# A minibinder against a desulfoferrodoxin iron-binding domain

The starting design is a 93-residue minibinder that lays its strands across the strands and loops of its target, a desulfoferrodoxin ferrous iron-binding domain-containing protein from Candidatus Caldatribacterium.

Target: MIGLALSVFAGNLALAHPPSQIAASFDPETSLLMIRILHSVPDPRGDHYIDEVRVFLNGKEVIRQYFFSQLSAQEQQAQYLIVDAKKGDVLEVFAHCSKFGDRKVQLTVE

Starting binder: GITLEKKKTWKDGDLEIRAERIEKDGEKVANLFVIDLKKNEIVGSMAYYFLKNTPGIQAYFKVSPEIQKKALEVFLSVLTPEQREKVLEFLES

In silico complex, binder last:
Amino acid sequence: MIGLALSVFAGNLALAHPPSQIAASFDPETSLLMIRILHSVPDPRGDHYIDEVRVFLNGKEVIRQYFFSQLSAQEQQAQYLIVDAKKGDVLEVFAHCSKFGDRKVQLTVE
Amino acid sequence: GITLEKKKTWKDGDLEIRAERIEKDGEKVANLFVIDLKKNEIVGSMAYYFLKNTPGIQAYFKVSPEIQKKALEVFLSVLTPEQREKVLEFLES
Repeated sequence: MIGLALSVFAGNLALAHPPSQIAASFDPETSLLMIRILHSVPDPRGDHYIDEVRVFLNGKEVIRQYFFSQLSAQEQQAQYLIVDAKKGDVLEVFAHCSKFGDRKVQLTVE
Repeated sequence: GITLEKKKTWKDGDLEIRAERIEKDGEKVANLFVIDLKKNEIVGSMAYYFLKNTPGIQAYFKVSPEIQKKALEVFLSVLTPEQREKVLEFLES
């Protein structure tokens, strides 16, 4: 059972490779949003990497950045100054894979 | 998708500066990253991109002014003449 199920989905998991996790933190004193996007790839300089990051502040897109490579084989990183973000605001981070898939996370500014 | 048009890399010890100019759907954008190779961490960045509501040049650095100057030099080296003009106008304002 377990071995057969793994075999059936192994190819699909390789083709559908969204980021496995987005870790984001915001420092209101410096206005710095730091983002780490866990996304394992065979070659960060190849054709498989996190190619787009967007940031929304209370639903309004304030950052859109494109990439042509990944920082390492395990993750992409991004850092942005969101000077208008204040306590209670909602930041949403969107990350897209060059092959297939995406992920979003939200955080509330404290 | 995304097309790489030009790139430059500069390296000194455990620091790498990596700049890329790319095209997405007819739009040209550029990135620069300063990477601490020991920590595998971005310690500086510049980007020329578009924002729906504001013109998009972003810069953030955790490195010395000397490295910031080198990073700017590397960033400008991958820009088109039009992008370079806009970045220089931004820096003068």

On one side, binder I2, L4, E20 and I22 gather around target F68, with Y66 and F67 beside it. Binder N40 and I42 make backbone hydrogen bonds to the target strand carrying Q77. Farther along, binder L51 rests against target V62 and I63, and Q58 hydrogen-bonds to the backbone of target L81.

All structures and binding effects here are model predictions, so experiments might show something different. Each candidate mutates the binder and is compared with the reference, the best design so far.

## The central strands and their flanks

The first candidate combines R18->W and I35->F, and predicted affinity is essentially unchanged. Tryptophan removes a positive charge near target R45 but only grazes S69, while phenylalanine takes over isoleucine's contact with target L71. Small gains and losses elsewhere may cancel. The starting design remains the reference.

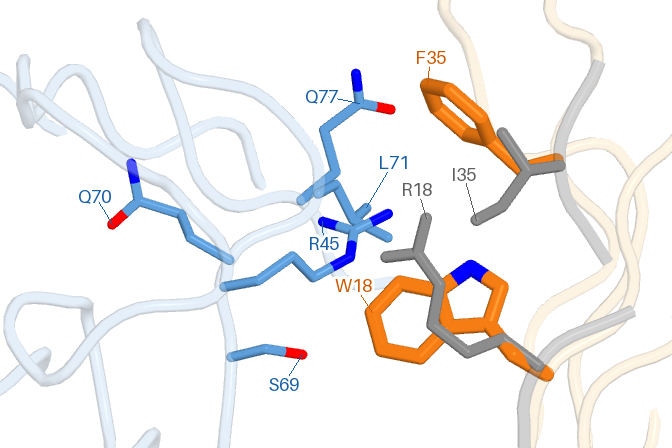
R18->W and I35->F near target R45, S69 and L71, with old side chains in gray, new ones in orange and target residues in blue. Dashes in these pictures mark polar contacts in a single prediction; the text goes by what most predictions agree on, which may be fewer bonds.

F33->Y is computed to be neutral and is not kept. Either ring lies against target F67, so the extra hydroxyl seems tolerable, although binder N31 loses its hold on target Q65.

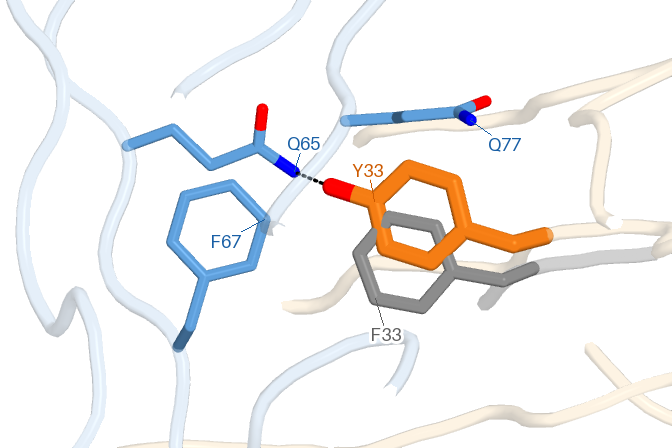
F33->Y beside target Q65, F67 and Q77.

With L51->R, predicted binding again holds level, and leucine stays. Arginine gives up target V62 but still touches I63. Its long hydrocarbon stem may stand in for part of the leucine.

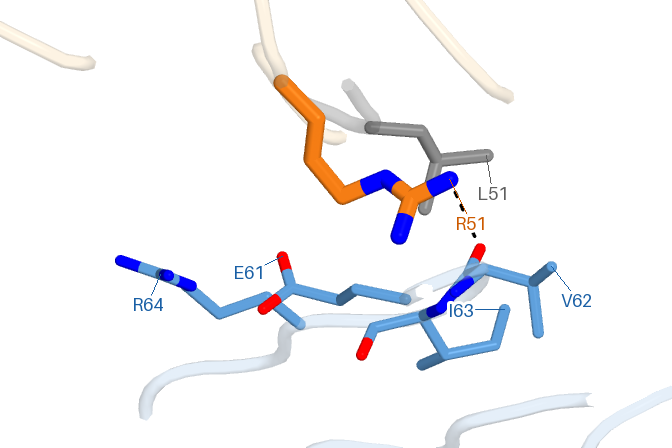
L51->R beside target V62, I63 and R64.

Together, I42->L and A47->Q are predicted to improve binding greatly. Leucine retains the contacts with target L71 and Q77 and extends them to A78 and Q79, though the backbone hydrogen bond to Q79 goes. Where alanine hardly reached target Q65, glutamine lies against it and hydrogen-bonds to the backbone of R64. Binder Q58 and Y60 also gain contact with target Y80 and L81, respectively. Either mutation could be responsible, and the pair becomes the new reference.

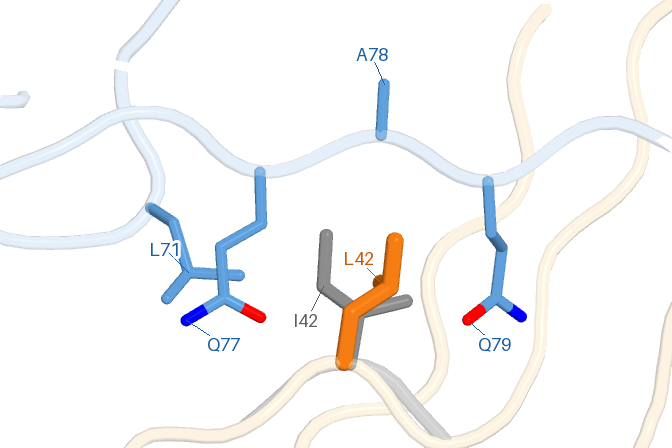
I42->L among target L71, Q77, A78 and Q79.

Predicted affinity decreases sharply with L51->A, which is dropped. In this reference, leucine touches target E61 and V62, whereas alanine reaches only V62. Since arginine was tolerated earlier, the position probably needs a side chain with enough length to cover this strand.

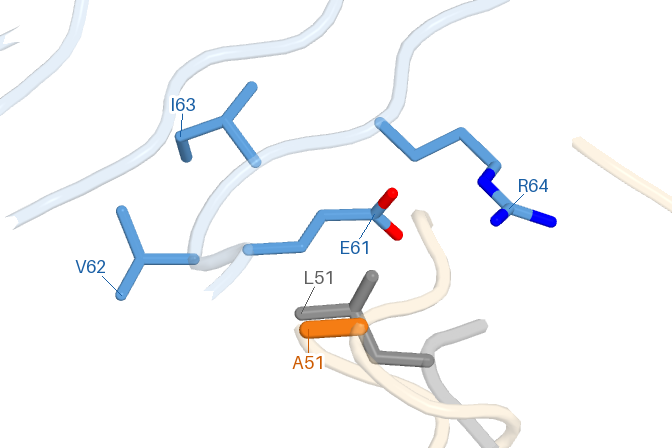
L51->A next to target E61, V62 and I63.

## The two ends of the interface

Pairing I2->H with K24->M is computed to be unfavorable, so neither is retained. Histidine stays on target F68 and adds a hydrogen bond to the F67 backbone, but loses isoleucine's contacts with target D51 and Y66. Methionine meets target Y66 just as lysine did. The contacts point toward position 2, without separating the two effects.

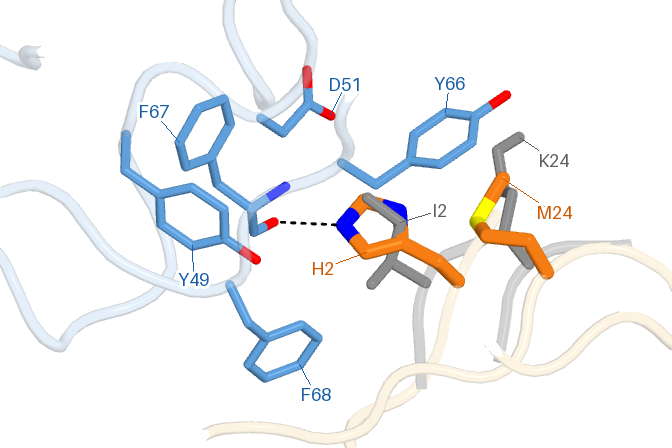
I2->H and K24->M around target D51, Y66, F67 and F68.

The next candidate, T3->L with Q58->L, is predicted to impair binding severely. Position 3 goes from brushing target F68 to having no stable contact. At 58, glutamine lay against target I63 and Y80 and hydrogen-bonded to the L81 backbone. Leucine's side chain cannot make that bond and only skims I63 and Y80, while binder Y60 also loses target L81. Position 58 is the likelier cause, and both mutations are discarded.

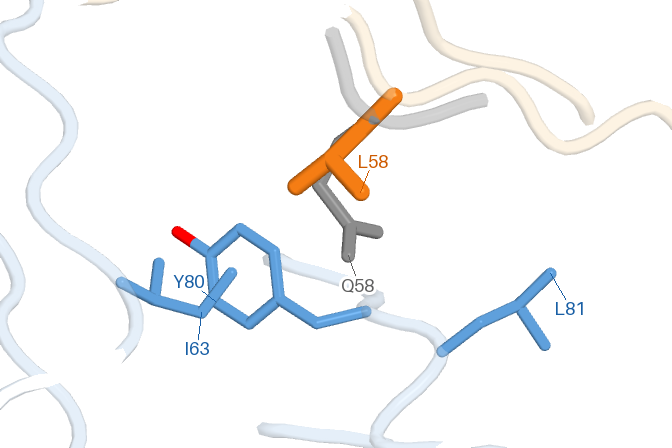
Q58->L near target I63, Y80 and L81.

For A59->F, predicted affinity decreases, and alanine stays. Neither side chain makes more than glancing contact with target L81, but the flanking binder residues Q58 and Y60 lose target Y80 and L81, respectively. The bulky ring may disturb how their strand sits.

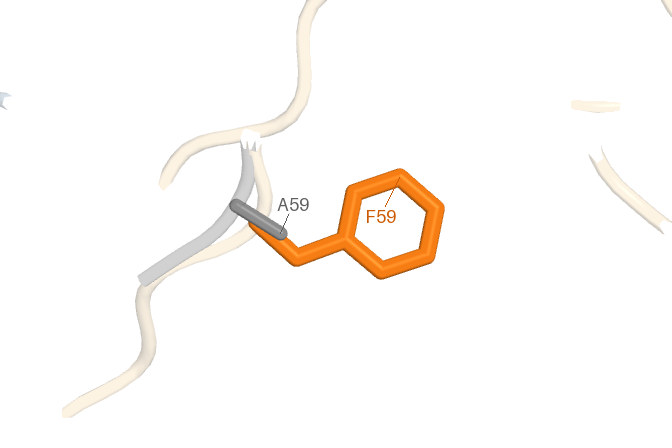
A59->F, with no target residue close enough to be drawn.

## Target residues 66 to 68 and the strand beside them

E20->F and F33->L in combination are predicted to impair binding. The new ring at 20 spreads over target Y66, F67 and F68, but gives up glutamate's hydrogen bond to the F68 backbone. Leucine at 33 still meets target F67. The lost bond or the lost aromatic ring at 33 could explain the result, and the reference stands.

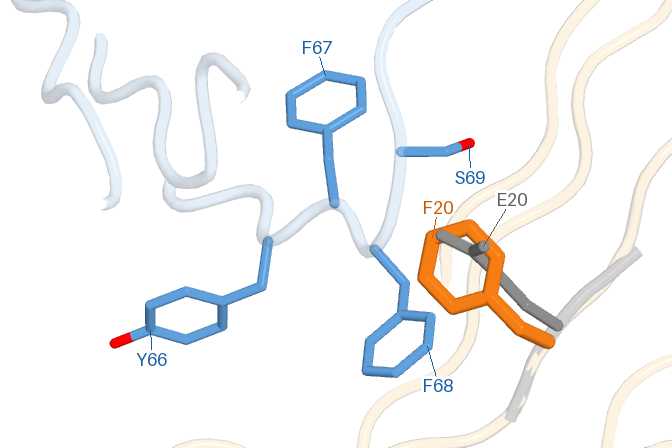
E20->F beside target Y66, F67, F68 and S69.

Q58->Y is computed to be strongly unfavorable and is set aside. Tyrosine still touches target Y80, but loses I63 and hydrogen-bonds to the backbone of Q79 instead of L81. Both replacements tried at 58 lose the L81 bond, which suggests that glutamine's amide and its reach suit this spot particularly well.

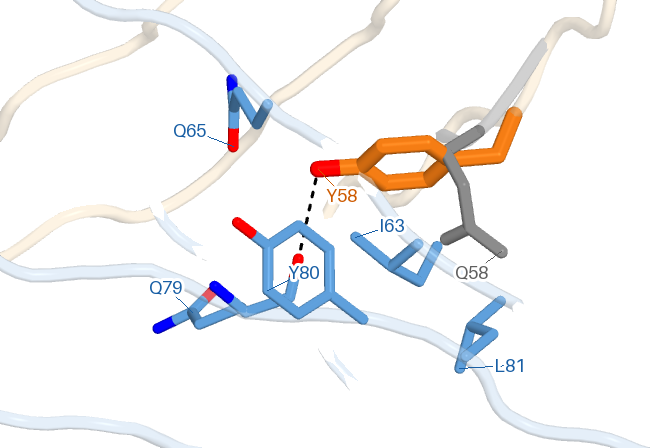
Q58->Y among target I63, Q79, Y80 and L81.

K24->V makes no appreciable difference to predicted affinity, so lysine remains. Valine preserves the contact with target Y66, which apparently requires neither charge nor length. That adds to the suspicion that histidine was the costly half of the earlier I2->H and K24->M pair.

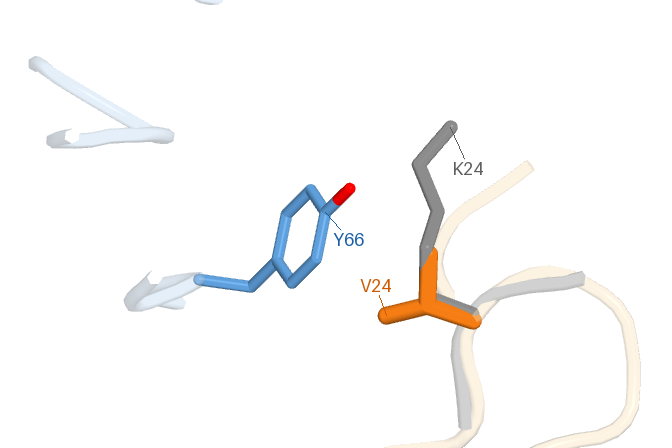
K24->V against target Y66.

Reverting L42->I while introducing L51->D brings a large decrease in predicted affinity. Isoleucine recovers the backbone hydrogen bond to target Q79 but loses the close fit with L71, A78 and Q79. Aspartate makes no lasting contact, plausibly because it is short and carries the same charge as nearby target E61. Binder E20 and I22 also come away from target F68. Either mutation may contribute, and neither is adopted.

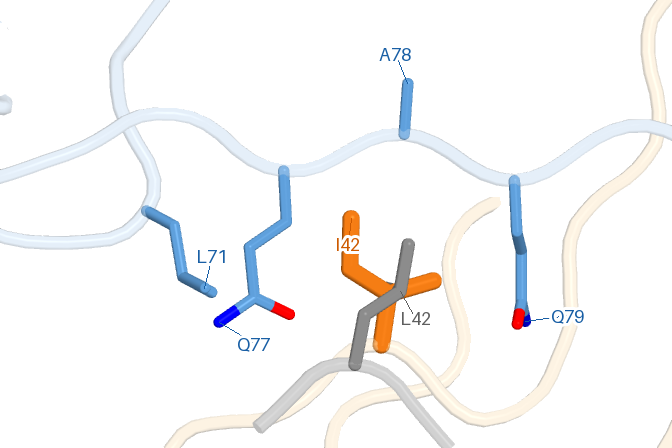
L42->I among target L71, Q77, A78 and Q79.

L4->P is predicted to impair binding and is not carried forward. Proline still touches target F68, but binder I2 no longer does, and binder R18 moves against target R45. Proline restricts the backbone and lacks an amide hydrogen, so it may distort the binder's first strand.

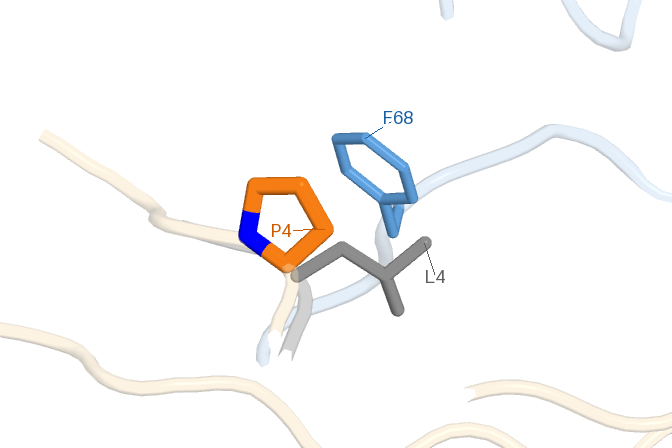
L4->P beside target F68.

## Target Q65 and the surrounding surface

Predicted affinity increases with Q47->D, which becomes the reference. Glutamine lay against target Q65 and hydrogen-bonded to the R64 backbone. The shorter aspartate bonds directly to Q65, while binder N31 lets go of that residue. Binder E20 also gains hydrogen bonds to the side chain and backbone of target S69. A carboxylate is a good acceptor for a glutamine amide, so the benefit may come from this pairing, the adjustment around S69, or both.

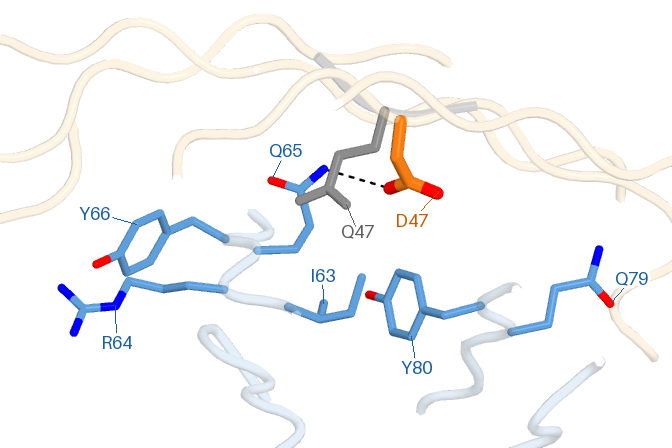
Q47->D near target R64, Q65 and Y66.

K62->F is computed to have little effect, and lysine is retained. It only brushed target L32, M34 and Q79, whereas phenylalanine settles against L32. The added nonpolar contact seems to count for little at this edge.

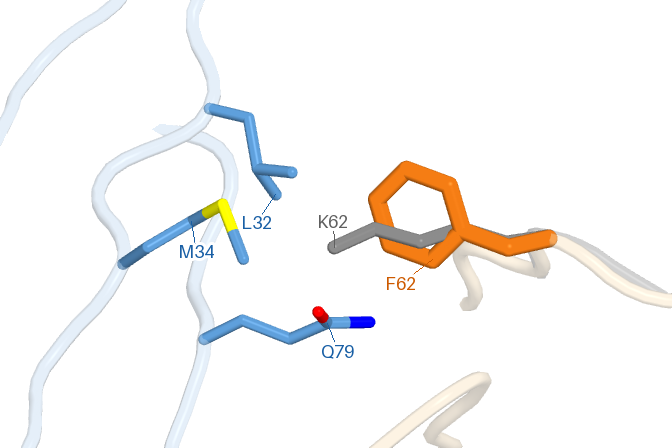
K62->F near target L32, M34 and Q79.

F33->E is predicted to impair binding drastically and is rejected. In the reference, the ring sits among target F67, L71 and Q76. The glutamate variant cannot be placed on the target with confidence, so its contacts are unknown. A charge in this largely nonpolar patch is probably costly, whereas tyrosine, tolerated earlier, preserved the ring.

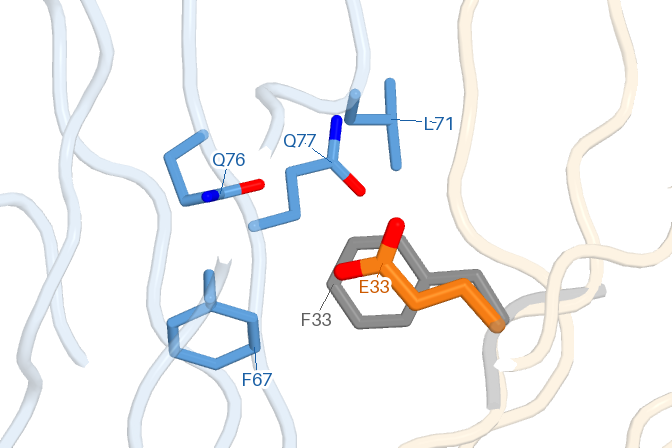
F33->E laid onto the reference's pose, with target F67, L71 and Q76.

I2->V leaves predicted affinity about where it was, and the reference is unchanged. Valine loses target D51 but holds on to Y66 and F68, suggesting that a small nonpolar side chain suffices here.

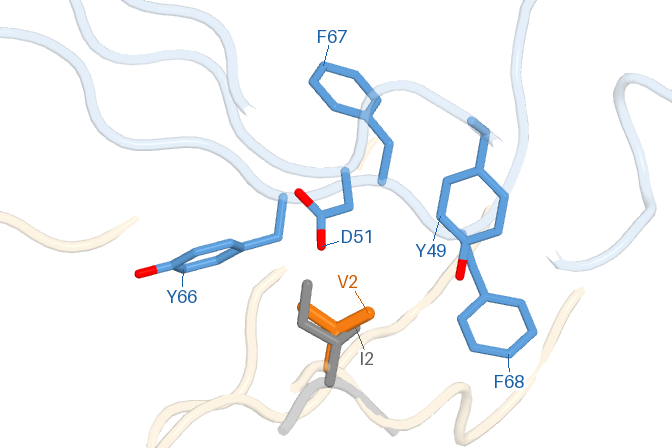
I2->V near target D51, Y66 and F68.

## The whole interface

The best design carries I42->L and A47->D, the latter reached by way of glutamine. Its predicted binding is far better than that of the starting design, and its interface is modelled with confidence.

Final binder: GITLEKKKTWKDGDLEIRAERIEKDGEKVANLFVIDLKKNELVGSMDYYFLKNTPGIQAYFKVSPEIQKKALEVFLSVLTPEQREKVLEFLES

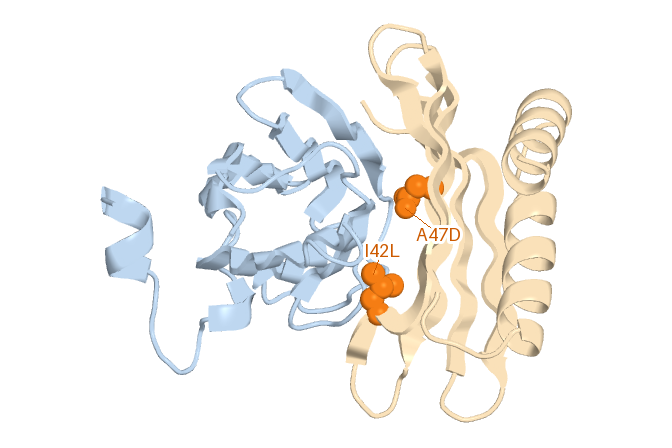
The final complex, with the target in pale blue, the binder in pale orange and the side chains that differ from the start as orange spheres.

The predictions favor nonpolar cover for target Y66, F67, F68 and L71, supplied by binder I2, L4, I22 and an aromatic ring at 33. They favor leucine at binder 42 along target Q77 to Q79, although it was never tested alone, and a side chain of at least leucine's reach at 51, over target E61 to I63.

Among the polar contacts, they favor aspartate at binder 47 for target Q65 and glutamine at 58 for the target L81 backbone. With less certainty, they favor glutamate at 20 for target F68 and S69. Binder positions 24 and 62 appear more forgiving.

The changes to avoid, according to the predictions, are a negative charge at binder 33, a short side chain at 51, a nonpolar or aromatic replacement at 58, a bulky ring at 59 and proline at 4.